# Side-chain replacements in a minibinder against a Leptospira RelE family toxin

The target was a RelE family toxin from a type II toxin-antitoxin system of Leptospira.

Target sequence: MSNHRFSIINEDIVEKVIKNYSKPDKTQIKNTIDELKKNGINHAQVEPLTGAFTGAYRMKSGNYRIMFMIDQSSNKIKLLKIGPRENFYKRR

Starting binder sequence: SKAALAAELLAEVRSVKLRMVHAPNMVEVYPALRKIKKRAEAAGLPGVVDAVRALYRFIHVWKQLQNGKGGDVEYNDEEIEAESEADQ

Co-folded model of the target and the binder:
Amino acid sequence: MSNHRFSIINEDIVEKVIKNYSKPDKTQIKNTIDELKKNGINHAQVEPLTGAFTGAYRMKSGNYRIMFMIDQSSNKIKLLKIGPRENFYKRR
Amino acid sequence: SKAALAAELLAEVRSVKLRMVHAPNMVEVYPALRKIKKRAEAAGLPGVVDAVRALYRFIHVWKQLQNGKGGDVEYNDEEIEAESEADQ
């Protein structure tokens, strides 16, 4: 806890999204969320997005992706989407 | 000056983008975006108008992903802006 530099203002969506995921997948996503709170965009698995989402970022989490915005001046992160890498950017 | 106004308005656009991070619902920034766009148009500052439109597209595409509509995301700047007026 004390080494988290960033806080996620809508972190409650994580449990809602992963509710029916397998235990290994839940653990993987929760570990990635922890990494995100520690490092922000300073992480090998984080890449900037382009196109309509320019200014936002994506972080890889195994077969899953996490899209987010970040305010580095206040150390706040907003999650935009969590889901499987397949068809991640398509409307459902 | 025109250049000074452009810099001021671009700083306002950047401030709006930061507000989008903190806002419970990103559509909350639409009134601010509309105000900046009107000022940019009146002053003949198309670069600022483009920056505002980029944020409209961001919010529009984000809403599309949340609603689960099928198919590729398509957008038209005028349609997005008209939609933002209806959301008021």
């Amino acid at each position: 806890m004390s080494n988290h530099r960033f806080s996620i203002i809508n972190e409650d969506i994580v449990e809602k999204v992963i509710k029916n995921y397998s235990k290994p997948d839940k653990t993987q996503i929760k570990n990635t969320i922890d990494e995100l709170k520690k490092n922000g965009i300073n992480h090998a698995q984080v890449e900037p997005l382009t196109g309509a989402f320019t200014g936002a970022y994506r972080m890889k989490s195994g077969n899953y992706r996490i899209m987010f915005m970040i305010d580095q001046s206040s150390n706040k992160i907003k999650l935009l989407k969590i889901g499987p890498r397949e068809n991640f950017y398509k409307r459902r | 000056s025109k250049a000074a106004l452009a810099a001021e308005l671009l700083a306002e656009v950047r401030s709006v983008k930061l507000r989008m991070v903190h806002a419970p619902n990103m559509v909350e920034v639409y009134p601010a975006l509309r105000k900046i766009k009107k000022r940019a148009e009146a002053a003949g500052l198309p670069g600022v108008v483009d920056a505002v439109r980029a944020l409209y597209r961001f919010i529009h595409v984000w809403k599309q992903l949340q609603n689960g509509k099928g198919g590729d995301v398509e957008y038209n700047d005028e349609e997005i802006e008209a939609e933002s007026e209806a959301d008021q």

Every structure and outcome described here was computed, and none was measured.

## Round 1: Phe58 to Ile and Leu65 to Phe

On this prediction, changing Phe58 to Ile and Leu65 to Phe, both in the binder's third helix, would make binding much stronger. The binder shifted on the target. Position 58 kept target Phe53, Ala56 and Leu80 while trading Met69 for Gly55. Position 65 left target Phe53 for a largely hydrophobic patch of Ile13, Val17 and the strand from Leu79 to Ile82. Better burial probably helped, though neither replacement could take sole credit. The pair became the baseline.

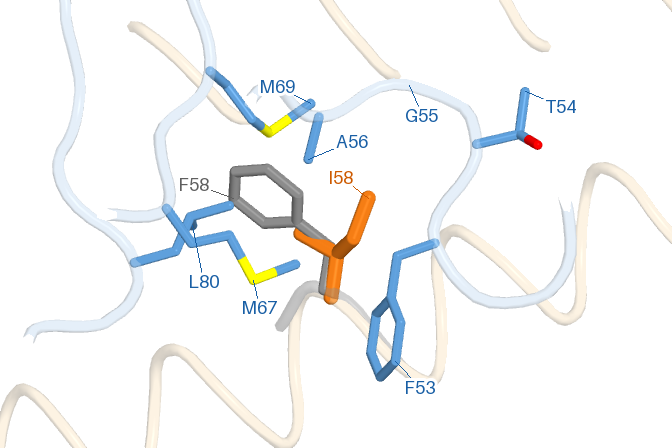
Phe58 to Ile near target Phe53, Met69 and Leu80, with the old binder laid onto the new pose, the old side chain gray, the new one orange and target residues blue. Only one of the repeated predictions is pictured each time, with dashes for its possible hydrogen bonds; a bond that most other predictions lack is treated as absent in the text.

## Round 2: Ala54 to Phe and Ile58 to Trp

Carrying Ala54 to Phe and Ile58 to Trp, the binder formed a far weaker predicted interaction than the baseline did. In the third helix, Phe54 exchanged target Phe53 for Ala52, and Trp58 added target Met69. Elsewhere, contacts fell away, including binder Tyr75's backbone hydrogen bond with target Lys90. The larger rings may have spoiled the overall seating.

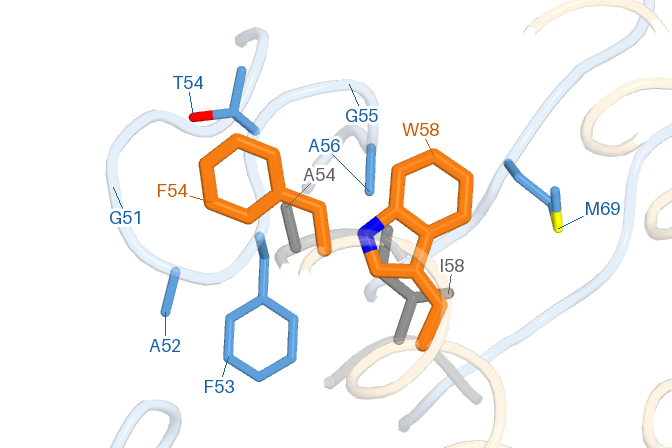
Ile58 to Trp and Ala54 to Phe beside target Gly51 through Ala56 and Met69.

## Round 3: Ile58 to His and Tyr75 to Asp

With Ile58 to His and Tyr75 to Asp, modelled engagement of the target waned. His58 hydrogen-bonded to the backbone of target Thr54, but put a polar ring among hydrophobic neighbours. In the loop after the third helix, Asp75 gave up tyrosine's packing against target Phe53, Lys90 and Arg91, and its backbone bonds with Lys90 and Arg92. Either change could have been responsible.

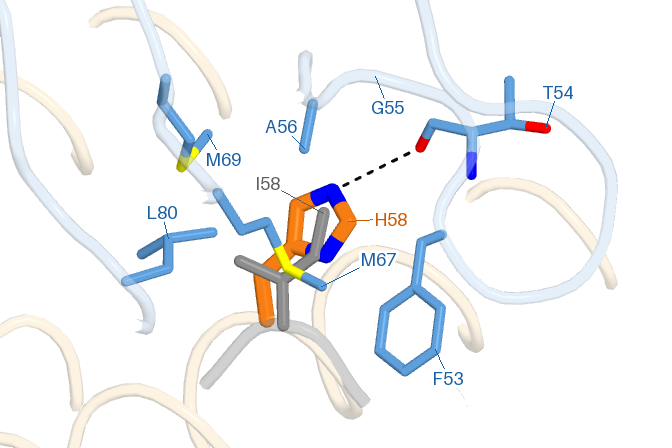
Ile58 to His among target Phe53, Thr54, Met69 and Leu80.

## Round 4: Asn67 to Arg

Predicted binding by the Asn67 to Arg variant resembled that of the baseline, which was retained. This third-helix asparagine had only grazed target Lys16, and arginine found no lasting partner. Binder Gln66 lost its hydrogen bond to target Asn10 at no evident cost.

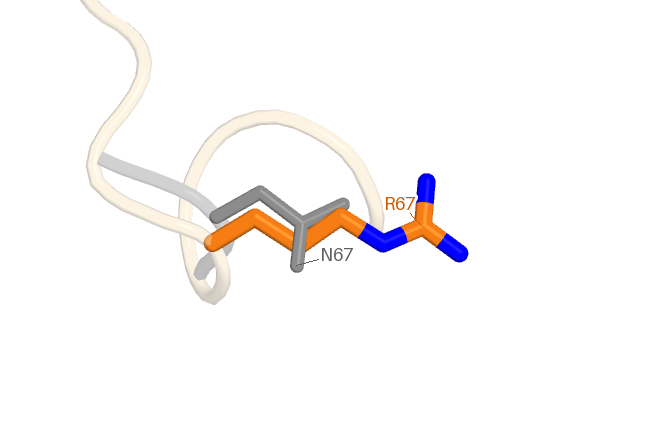
Asn67 to Arg, with no target residue near enough to draw.

## Round 5: Met20 to Thr

Following Met20 to Thr, the binder was expected to bind more weakly. This first-helix position kept its backbone hydrogen bond to target Lys78 but no longer rested against Met69. Small packing gains elsewhere did not compensate, suggesting that the hydrophobic contact mattered.

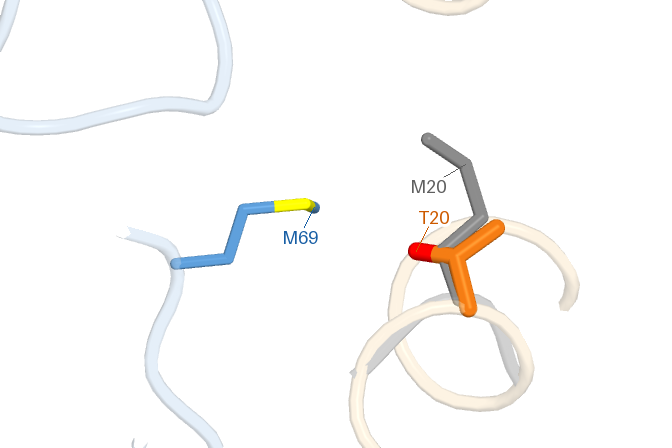
Met20 to Thr beside target Met69.

## Round 6: Phe65 to Leu and Asp72 to Glu

By this prediction, Phe65 to Leu with Asp72 to Glu would make little difference to binding, so the baseline stayed. Leucine covered the same target patch except Ile82, while the longer loop residue Glu72 reached target Asn87 and Lys90. Tolerance of the original leucine hinted that Ile58 mattered more in round 1, although Glu72 clouded that comparison.

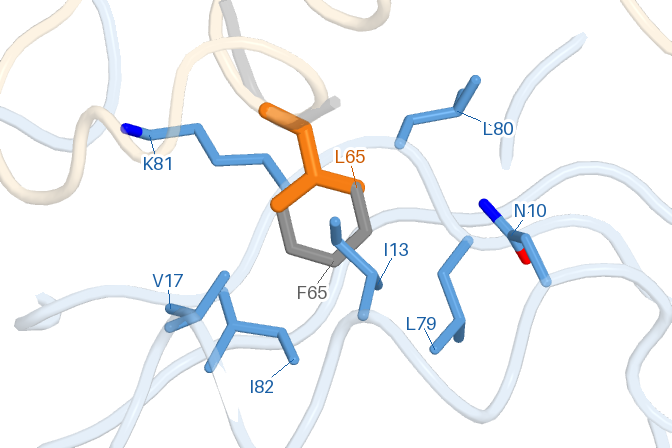
Phe65 to Leu against target Ile13, Val17 and Leu79 through Ile82.

## Round 7: Ile58 to Tyr and Gly68 to Phe

Bearing Ile58 to Tyr and Gly68 to Phe, the binder had a much weaker computed interaction than the baseline. It could not be placed reliably, so no new contacts could explain the result. Tyrosine may have fitted poorly between target Phe53 and Leu80, or the loop may have needed glycine where it skirted target Lys16 and Val17.

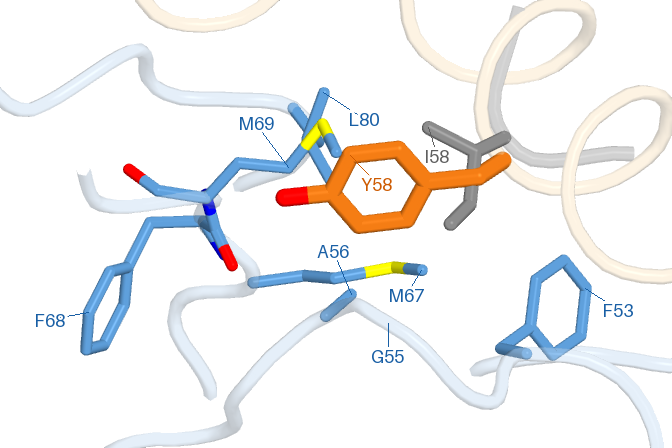
Ile58 to Tyr, laid onto the earlier pose, near target Phe53, Met69 and Leu80.

## Round 8: Ala23 to Gln and Gly70 to Leu

Predicted engagement persisted essentially unchanged with Ala23 to Gln and Gly70 to Leu, and neither loop replacement was kept. Position 23 still bonded to target Lys78 through its backbone, which glutamine supplied as well as alanine. Leu70 settled against target Val17, which glycine had only brushed, without net benefit.

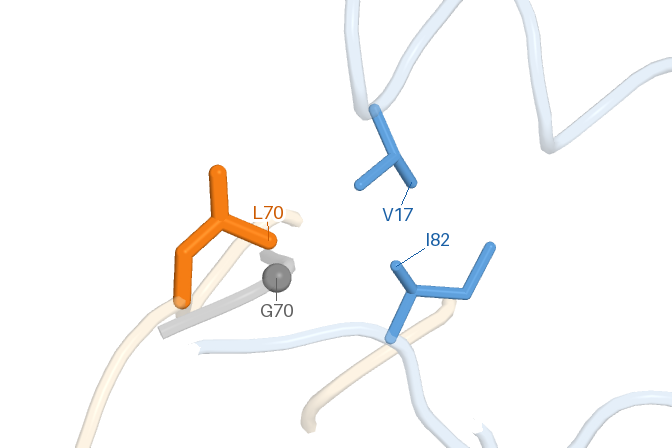
Gly70 to Leu near target Val17 and Ile82.

## Round 9: Val73 to Gly

Computed binding by the Val73 to Gly variant was close to that of the baseline, which stood. Valine had made only glancing contact with target Lys81 and Lys90, so there was little to lose. Glycine gained a backbone hydrogen bond to Lys81, perhaps offset by a more flexible loop.

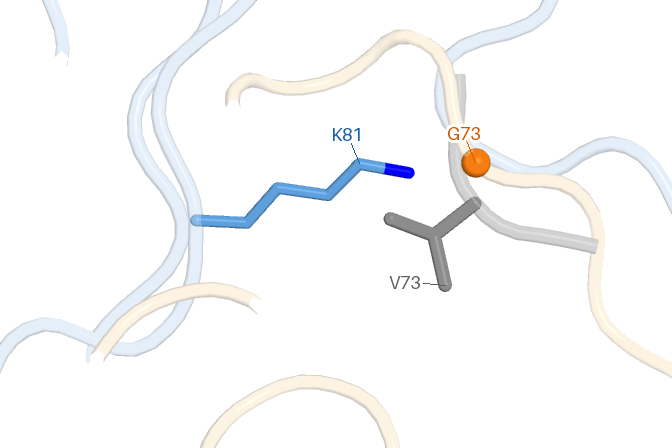
Val73 to Gly beside target Lys81.

## Round 10: Met20 to Val

After Met20 to Val, the binder was predicted to bind about as strongly as before, and methionine stayed. Valine preserved both the packing against target Met69 and the backbone bond to Lys78. Since valine and threonine are similar in size, the loss in round 5 probably reflected polarity more than shortness.

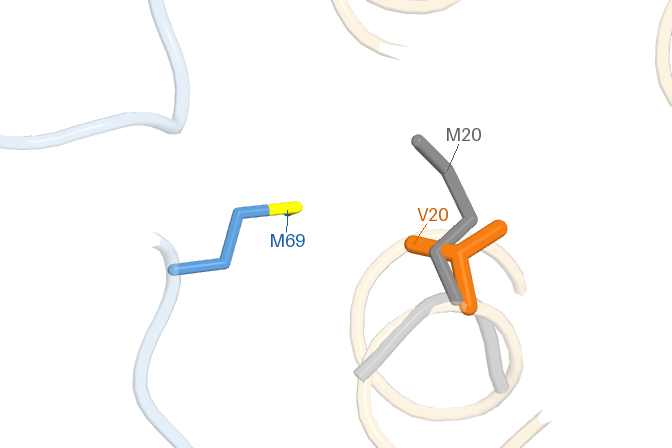
Met20 to Val beside target Met69.

## Round 11: Lys17 to Phe and Arg57 to Pro

As modelled, Lys17 to Phe with Arg57 to Pro would weaken binding. In the first helix, Phe17 kept target Met69 and added Gly55. Pro57 still lay against target Ala52 and Phe53, but lost arginine's hydrogen bond to the Ala52 backbone, and neighbouring binder Ile58 lost target Gly55 and Ala56. Proline may have distorted the third helix, though its effect was not isolated.

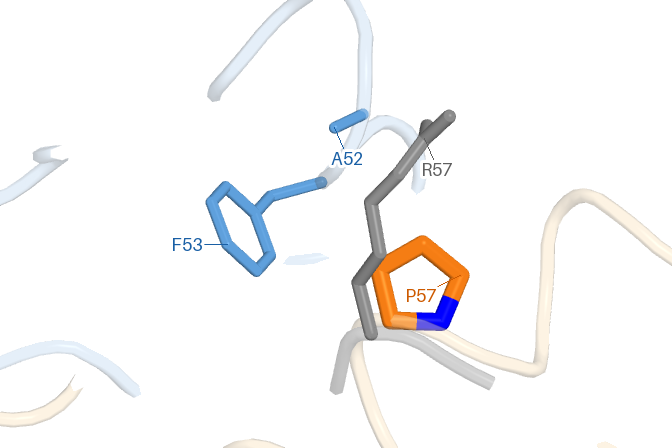
Arg57 to Pro beside target Ala52 and Phe53.

## Round 12: Gly70 to Asn

Carrying Gly70 to Asn, the binder roughly matched the baseline in predicted interaction, and glycine was retained. Asparagine leaned on target Val17 as leucine had, and binder Val73 again gained a backbone bond with target Lys90. Neither polar nor greasy bulk here brought an evident advantage.

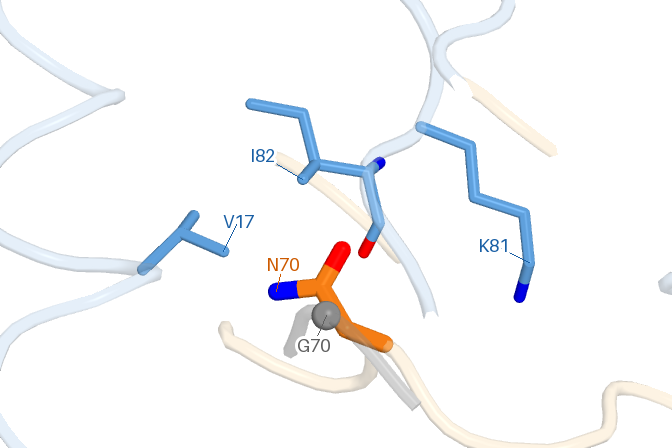
Gly70 to Asn near target Val17, Lys81 and Ile82.

## Round 13: Asp72 to Pro

Modelled engagement by the Asp72 to Pro variant held about steady, leaving the baseline in place. Aspartate had skimmed target Lys81, Glu86 and Asn87, whereas proline sat against Asn87. This loop position apparently accepted both a stiffer backbone and the loss of charge.

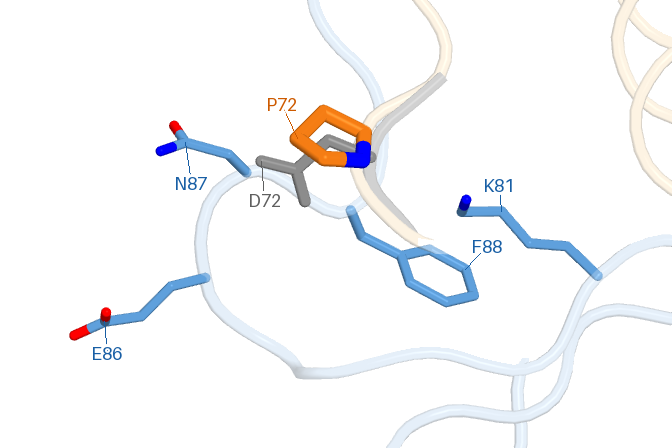
Asp72 to Pro near target Lys81, Glu86 and Asn87.

## Round 14: Ile58 to Met

Expected binding by the Ile58 to Met variant resembled the baseline's, and isoleucine stayed. Methionine kept target Phe53, Gly55, Ala56 and Leu80 and also reached Met69. Tryptophan had touched the same residues, so shape and flexibility seemed to matter more than reach.

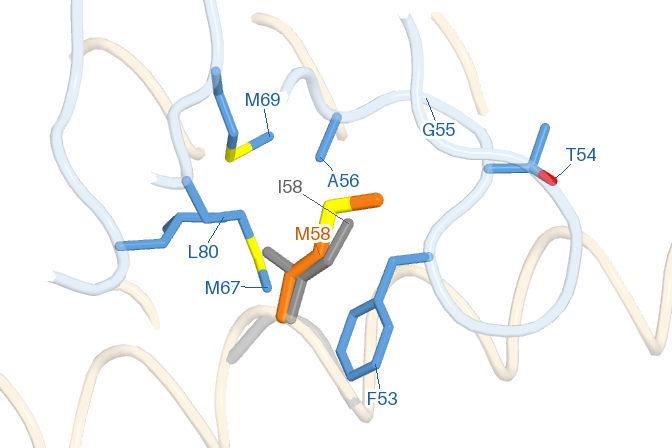
Ile58 to Met among target Phe53, Ala56, Met69 and Leu80.

## Round 15: Asn67 to Lys

Following Asn67 to Lys, the binder was computed to bind much as before, and the replacement was dropped. Like arginine, lysine gave up the faint contact with target Lys16 and found no stable alternative, consistent with a peripheral position.

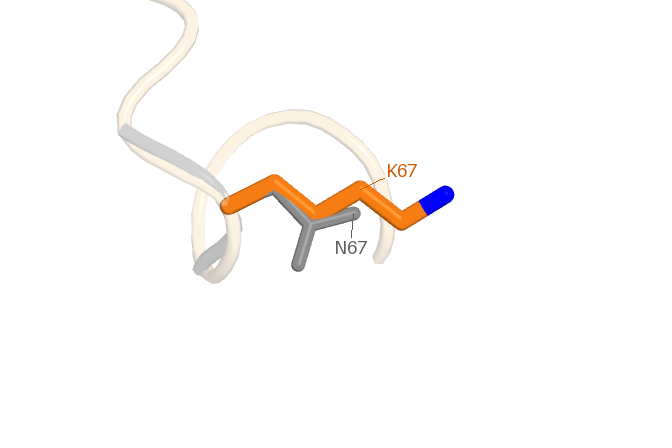
Asn67 to Lys, with no target residue within drawing range.

## Round 16: Ala54 to Ser

On this prediction, Ala54 to Ser would make binding stronger. Alanine had rested against target Phe53 and Thr54. Serine gave up Phe53, kept Thr54 and hydrogen-bonded to the backbone of target Ala52. Its small hydroxyl probably satisfied an exposed peptide group without crowding the target loop. This variant became the baseline.

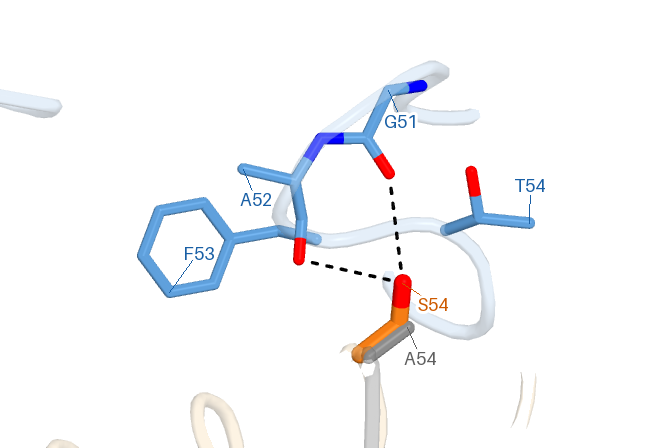
Ala54 to Ser beside target Gly51 through Thr54.

## Round 17: Phe65 to Val

With Phe65 to Val, the binder's predicted interaction about equalled that of the new baseline, which was kept. Of phenylalanine's target partners, valine retained only Ile13 and Lys81, and binder Gly71 lost its backbone bond with target Ile82. Binder Met26 gained target Leu80, but the contacts did not fully explain the tolerance.

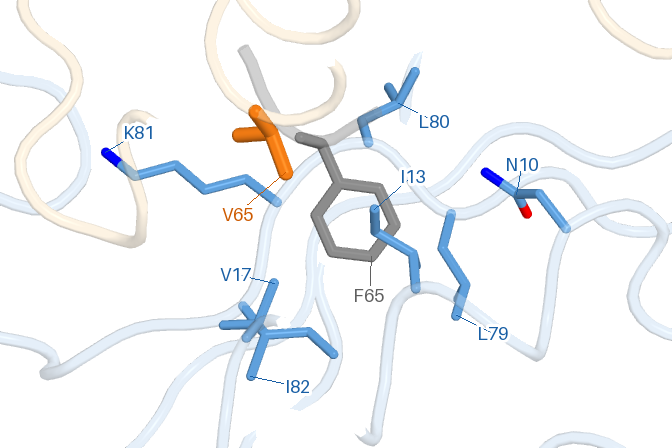
Phe65 to Val near target Ile13, Val17, Lys81 and Ile82.

## Round 18: Ala23 to Glu

Computed engagement by the Ala23 to Glu variant remained about the same, and alanine stayed. Despite the nearby positive charge of target Lys78, glutamate formed no salt bridge and simply kept the backbone hydrogen bond, as glutamine had.

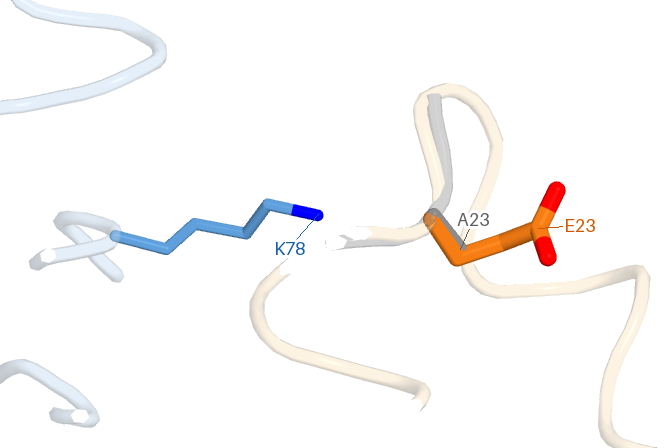
Ala23 to Glu beside target Lys78.

## Round 19: Met26 to Gln and Glu74 to Ile

Predicted binding with Met26 to Gln and Glu74 to Ile trailed far behind the baseline. In the second helix, Gln26 lost methionine's packing against target Lys78. In the loop, uncharged Ile74 lost the salt bridges to target Lys90 and Arg92. The binder moved, and its Val21 let go of target Ile70, Asp71 and Lys78. Lost charge pairing was a plausible cause, but could not be separated from the change at position 26.

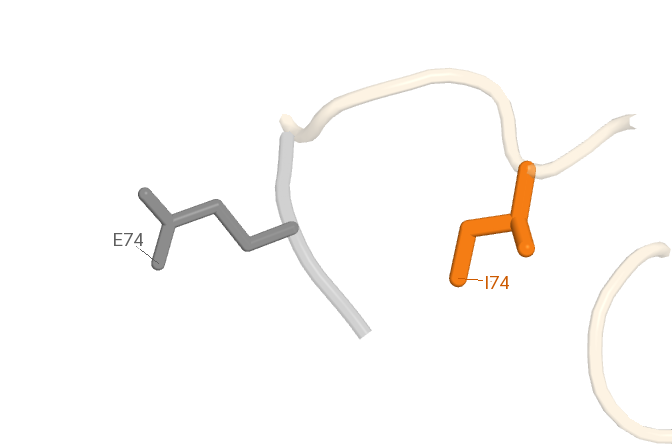
Glu74 to Ile, with the old binder laid onto the new pose and no target residue near enough to draw.

## The final design

The best design came from round 16 and carried Ala54 to Ser, Phe58 to Ile and Leu65 to Phe. Its interface was confidently modelled, and its predicted binding far surpassed that of the starting binder.

Final binder sequence: SKAALAAELLAEVRSVKLRMVHAPNMVEVYPALRKIKKRAEAAGLPGVVDAVRSLYRIIHVWKQFQNGKGGDVEYNDEEIEAESEADQ

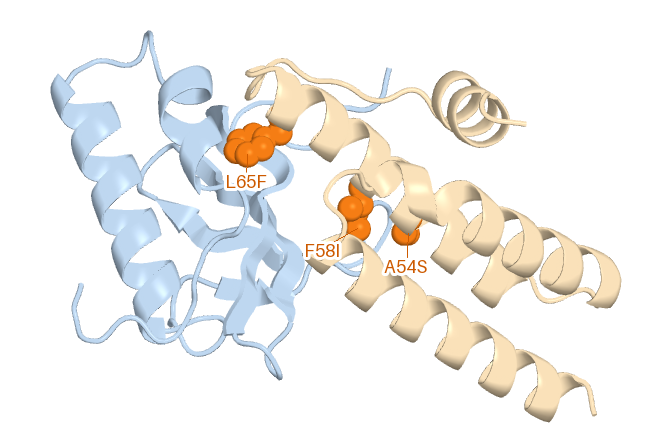
The final complex, with the target pale blue, the binder pale orange and its replaced side chains Ser54, Ile58 and Phe65 as orange spheres.

## What this target wants from a binder

The predictions favored a hydrophobic centre over target Phe53, Met69 and Leu80, with isoleucine or methionine at binder position 58 and methionine or valine at 20. Binder position 65, facing target Ile13 and the nearby strand, accepted phenylalanine, leucine or valine. At the rim, they favored serine at binder position 54, which joined Arg57 in bonding to the backbone of target Ala52.

The best design also kept binder Val21, His22 and Met26 against the target stretch from Met69 to Lys78, and an acidic Glu74 and aromatic Tyr75 against the target's basic tail, Lys90 to Arg92. Replacements at binder positions 23, 67, 70, 72 and 73 made little difference.

The predictions argued against polar threonine at binder position 20. On the weaker evidence of paired replacements, they also disfavored rings at 54, 58 and 68, proline at 57, and giving up Met26, Glu74 or Tyr75.